# Side-chain replacements in a minibinder against HPr

A histidine that relays a phosphoryl group during bacterial sugar uptake marks this site on the target, the phosphocarrier protein HPr. The binder was an 88-residue miniprotein that met the site with its first two helices.

Target sequence: MSLDATFQIKNPHGLHARPGALLVAEAKKFESKITVLNLENNSEPVSAKSLMKIMTLGVKNGHKLQFTADGGDAKEALDAIGKAIDSGLGES

Starting binder: SEEEIMRTVLRAERLVRRILLRRRAAVPGGPTEEDEEALDRDYTSLLEKGEAAALEFLRGRMSAREVRRILRPYLKESEVDEFMGIIQ

That histidine, H16, lay in a target loop just before a helix carrying A17, R18 and A21. Nearby, S50 led into another target helix bearing L51, M52, K53, M55 and T56. All structures and effects on binding here are a prediction model's best guesses, and none was measured.

## Round 1: E13R

The predicted effect of E13R on binding was strongly negative. On binder helix 1, E13 had rested against target A17 and hydrogen-bonded to its backbone. With arginine, the complex could not be placed reliably. Backbone amides at the start of a helix welcome a carboxylate, so a long, positive side chain was probably a poor match.

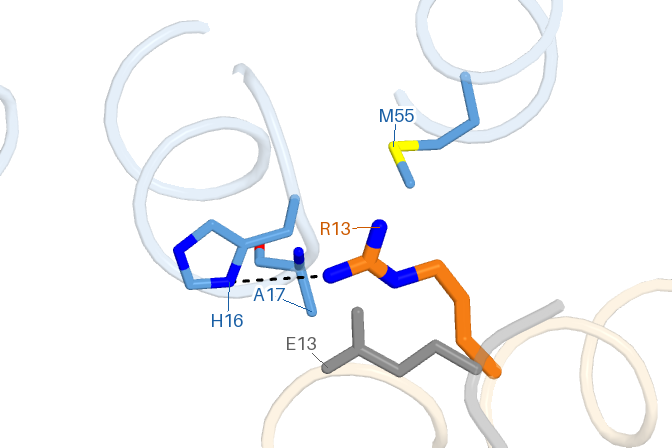
E13R beside target H16, A17 and M55, with the old side chain gray, the new one orange and target residues blue. In every panel, a dashed line is a polar contact in that particular model; a bond that most other predictions lack is treated as absent in the text.

## Round 2: Y43F

The Y43F variant was predicted to bind about as well as the incumbent, still the starting design, and was not kept. On helix 2, Y43 had lain against target L51, M52 and M55. Phenylalanine retained only M52, while binder M6 gained target H16. The hydroxyl apparently contributed little.

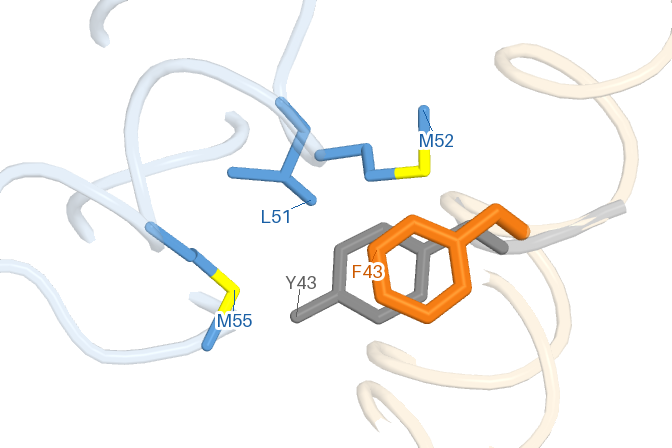
Y43F with target L51, M52 and M55.

## Round 3: E51Q

In modelled binding, the E51Q variant underperformed the incumbent. Binder E51, on helix 2, only grazed target H16, A17 and R18, and glutamine did the same, so the contacts did not explain the loss. Negative charge near R18 and the start of its helix may have mattered.

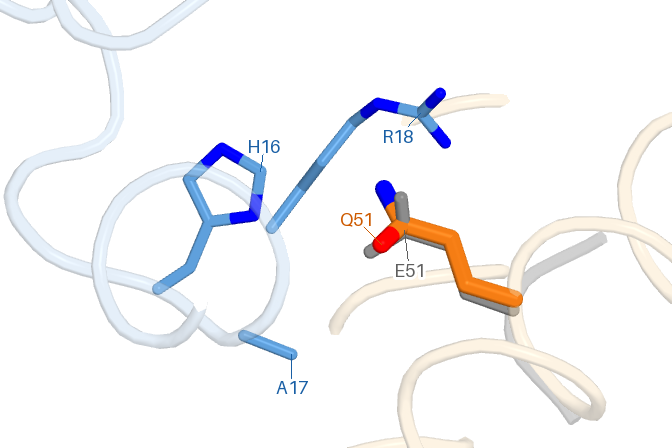
E51Q near target H16, A17 and R18.

## Round 4: E51W

The computed effect of E51W on binding was negative. Tryptophan settled against target R18, which glutamate had merely brushed. An indole can stack favorably on arginine, but that seemingly did not repay the loss of the carboxylate.

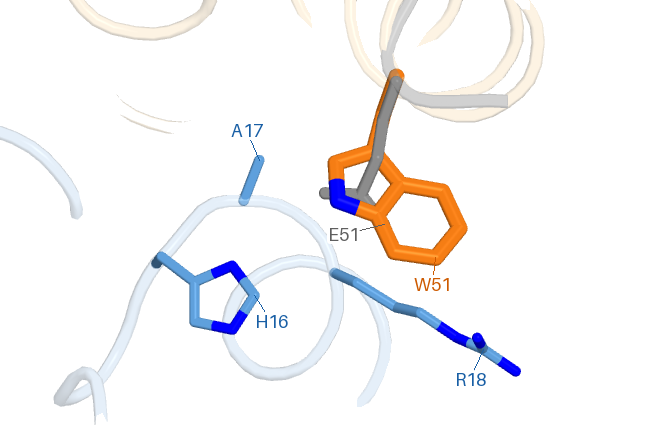
E51W alongside target H16, A17 and R18.

## Round 5: E51D

The E51D variant was expected to bind far worse than the incumbent. Glutamate's glancing approach to target H16, A17 and R18 gave way to a complex with no dependable arrangement. Aspartate keeps the charge but is one methylene shorter, which suggested that reach mattered too.

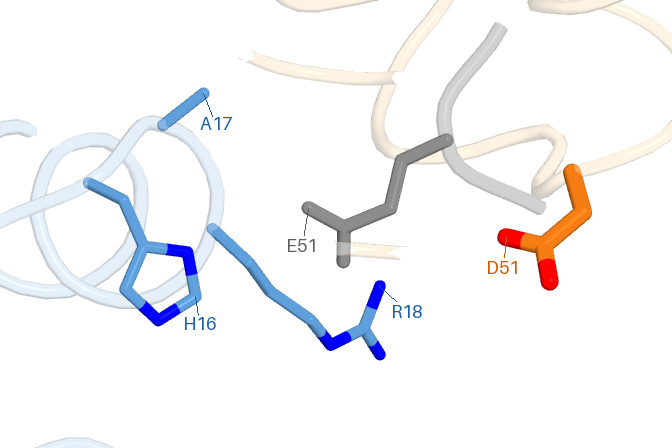
E51D with target H16, A17 and R18.

## Round 6: D40G

The D40G variant's predicted binding fell short of the incumbent's. On helix 2, D40 had hydrogen-bonded to target S50 and to the backbone of L51 and M52. Glycine scarcely reached the latter residues, and the binder shifted. Its M6, L10 and E13 lost packing around target H13, H16 and A17, while its L21, R24 and E36 picked up target M55, M52 and K53. The aspartate probably helped hold the binder in register.

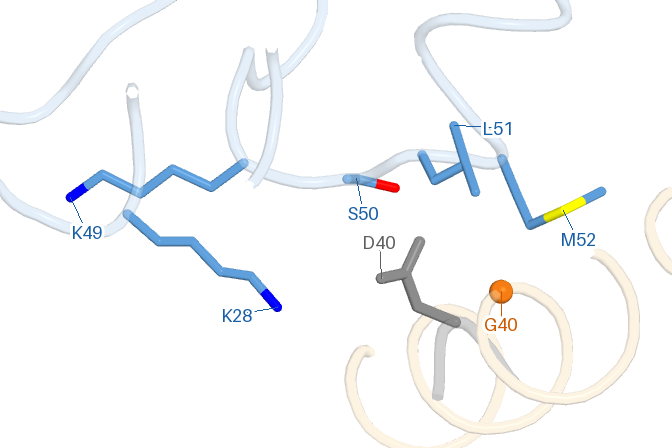
D40G near target S50, L51 and M52.

## Round 7: E48L

The modelled effect of E48L on binding was positive, and this variant became the incumbent. On helix 2, E48 had hardly met target A21. Leucine nestled against both A17 and A21, and binder R24 gained contact with target M52. The alanine methyl groups offered a nonpolar surface that plausibly suited leucine better than a carboxylate.

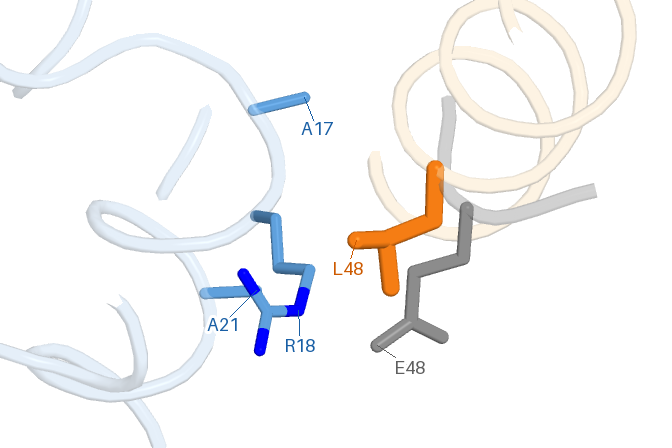
E48L beside target A17, R18 and A21.

## Round 8: E36R and E51V

The variant with E36R and E51V bound far worse than the new incumbent in the prediction, and yielded no trustworthy pose. Binder E36, on helix 2, had only skimmed target K53. With L48 in place, however, binder E51 had been hydrogen-bonded to target H16 and the backbone of A17 and R18. Valine cannot make those bonds, and arginine might have repelled K53, so either replacement could have contributed.

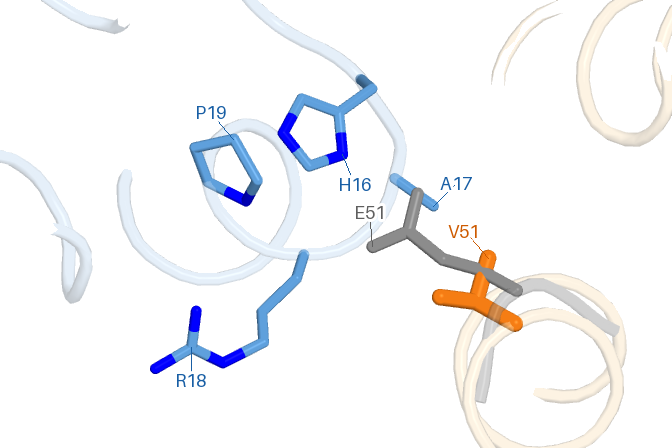
E51V, with the variant laid onto the earlier design's pose, near target H16, A17, R18 and P19.

## Round 9: T44I and E51W

In computed binding, the variant with T44I and E51W trailed the incumbent by a wide margin. On helix 2, T44 had touched target L51, and isoleucine added A21 and V24. Tryptophan again leaned on target R18, giving up the glutamate's hydrogen bonds. Binder E13 and D40 gained hydrogen bonds, but binder E3 and M6 let go of target H13. The loss agreed with round 4, although the share due to T44I remained unknown.

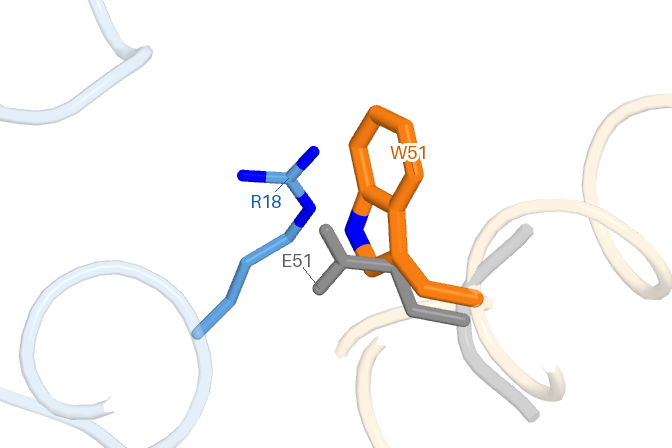
E51W beside target R18, with the old binder laid onto the new pose.

## Round 10: L10S and T44M

The predicted effect of L10S with T44M on binding was negative. On helix 1, L10 had covered target H13 and H16, whereas serine made no lasting contact. Methionine kept the threonine's contact with target L51 and extended to V24. Among other changes, binder R17 came away from target M55. Uncovering the histidines was a plausible cost, but neither replacement was tried alone.

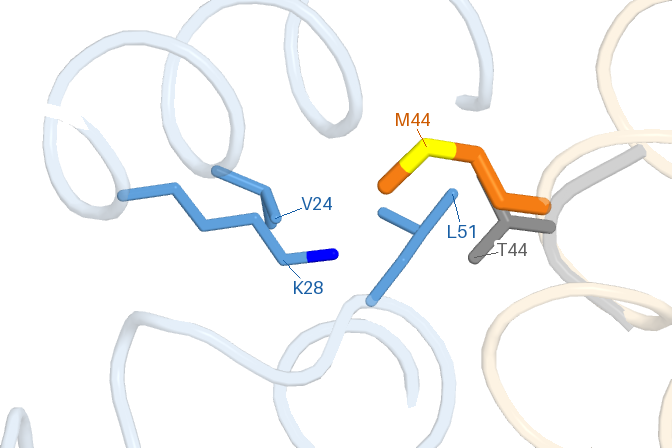
T44M with target V24, K28 and L51.

## Round 11: Y43F

The Y43F variant, now carrying L48, was again predicted to bind about as well as the incumbent, and tyrosine stayed. This time the ring's contacts widened from target M52 to include L51 and M55, the reverse of round 2. Such small packing differences seemed to carry little weight.

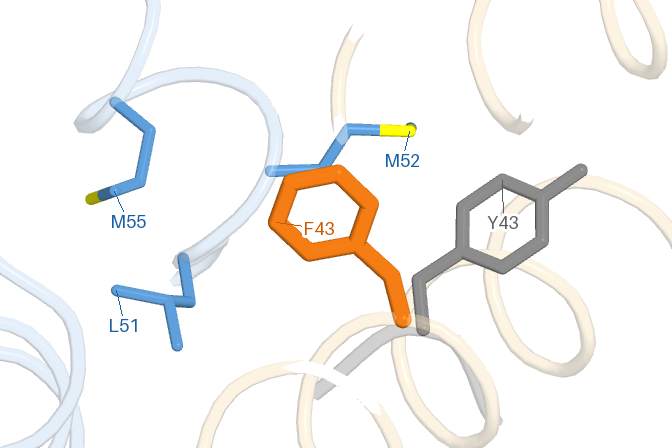
Y43F beside target L51, M52 and M55.

## Round 12: D40W

The D40W variant underperformed the incumbent in modelled binding. Tryptophan lay against target M52 but forfeited the aspartate's hydrogen bond to S50. Since both glycine and tryptophan had fared worse here, the position probably depended on a small polar group that could accept hydrogen bonds.

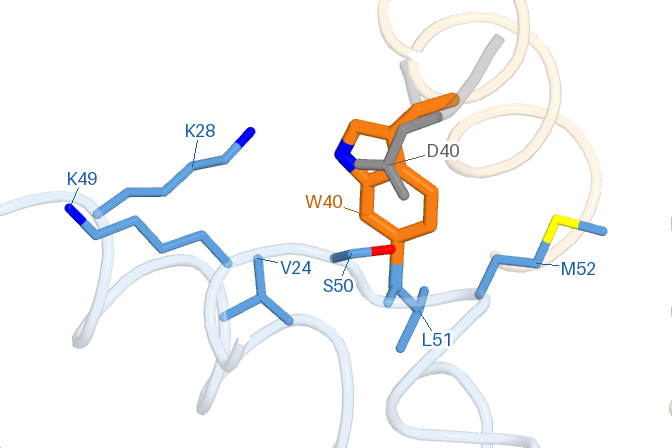
D40W near target S50, L51 and M52.

## Round 13: L48I and E51L

The computed effect of L48I with E51L on binding was strongly negative. Isoleucine lost the hold that binder L48 had on target A17 and A21. Leucine at binder position 51 only brushed A17, with none of the glutamate's hydrogen bonds, and binder E3 and M6 lost target H13. Both replacements withdrew contacts from the same target helix, so their costs could not be separated.

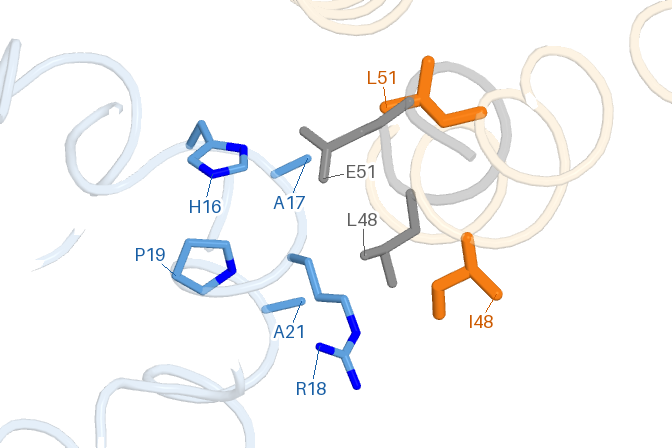
E51L and L48I with target H16, A17, R18 and A21.

## Round 14: R17L

The R17L variant was predicted to bind far better, and it became the incumbent, retaining L48. On helix 1, R17 had rested on target M55. Leucine engaged both M55 and T56, and binder L47 gained target M52, although binder E13 and R24 lost some packing. A compact hydrophobic side chain likely fitted this methionine-rich surface without the cost of partly burying a charge.

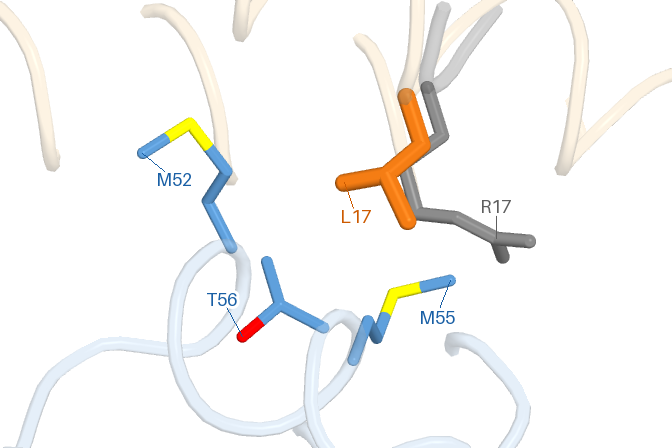
R17L beside target M52, M55 and T56.

## Round 15: V16L and L20F

In predicted binding, the variant with V16L and L20F outperformed the incumbent, and both helix 1 replacements were carried forward. Binder L20 had scarcely reached target M52, while phenylalanine lay against it. Binder position 16 made no consistent target contact with either side chain. Among nearby adjustments, binder R24 regained M52 as binder L21 and L47 lost it. Aromatic rings pair well with methionine, but an internal effect of V16L could not be excluded.

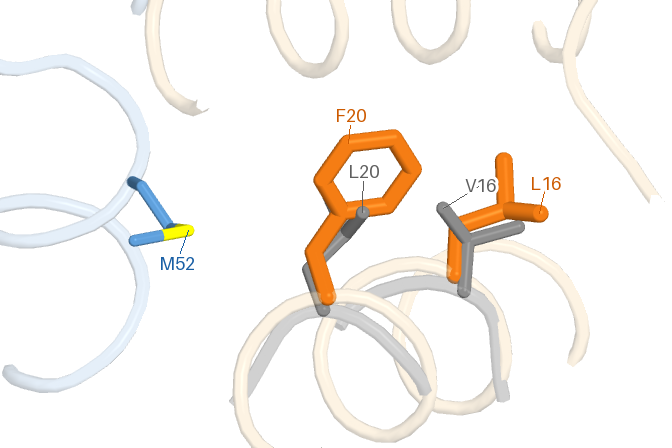
L20F and V16L with target M52.

## Round 16: L10I

The expected effect of L10I on binding was neutral, and the incumbent stood. Binder L10 had touched target H16, and isoleucine touched H13 instead. Trading one histidine for the other apparently made little difference.

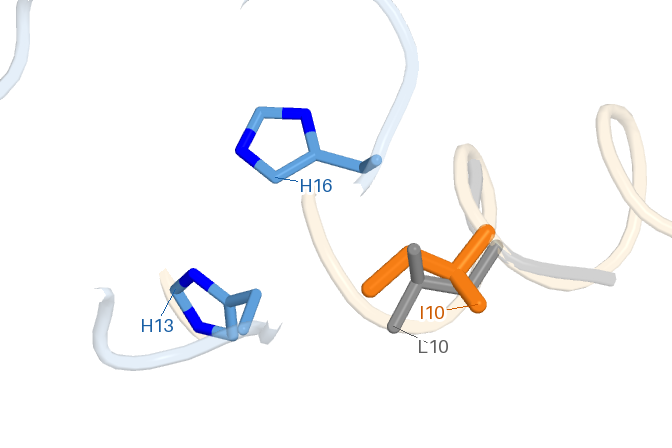
L10I near target H13 and H16.

## The best design and what the target favored

The best design was the round 15 variant, carrying V16L, R17L, L20F and E48L. Its predicted binding was far better than that of the start, and its interface was modelled with confidence.

Final binder: SEEEIMRTVLRAERLLLRIFLRRRAAVPGGPTEEDEEALDRDYTSLLLKGEAAALEFLRGRMSAREVRRILRPYLKESEVDEFMGIIQ

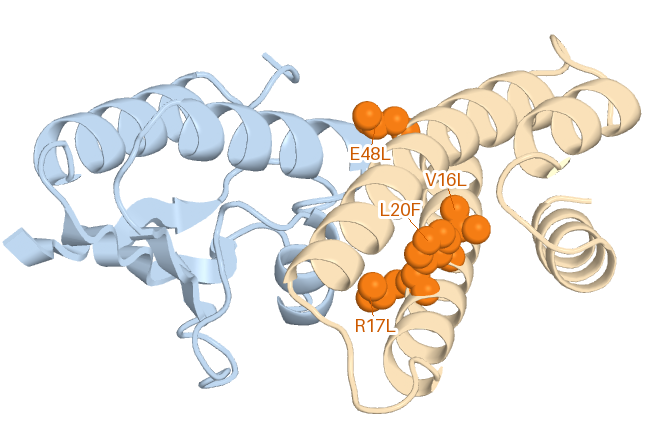
The whole final complex, with the target pale blue, the binder pale orange and side chains that differ from the start as orange spheres.

The predictions favored a hydrophobic center flanked by carboxylates at the starts of two target helices. Binder E13 and E51 hydrogen-bonded to the backbone around target A17, with E51 also bonding to H16, while binder D40 engaged target S50 and the backbone of L51 and M52. Every variant that altered one of these acids ranked lower, even the conservative E51Q and E51D.

For the nonpolar surface, the predictions preferred leucine to the original charged residues at binder position 17, against target M55 and T56, and at position 48, against target A17 and A21. Binder F20 over target M52 was favored in combination with L16. Binder position 43 accepted tyrosine or phenylalanine, and position 10 leucine or isoleucine. Binder M6 and L47 also lined the interface but were never varied. On this computed evidence, a binder should avoid placing charge against the alanine and methionine patches, and should not trade its acidic hydrogen bonds for extra bulk.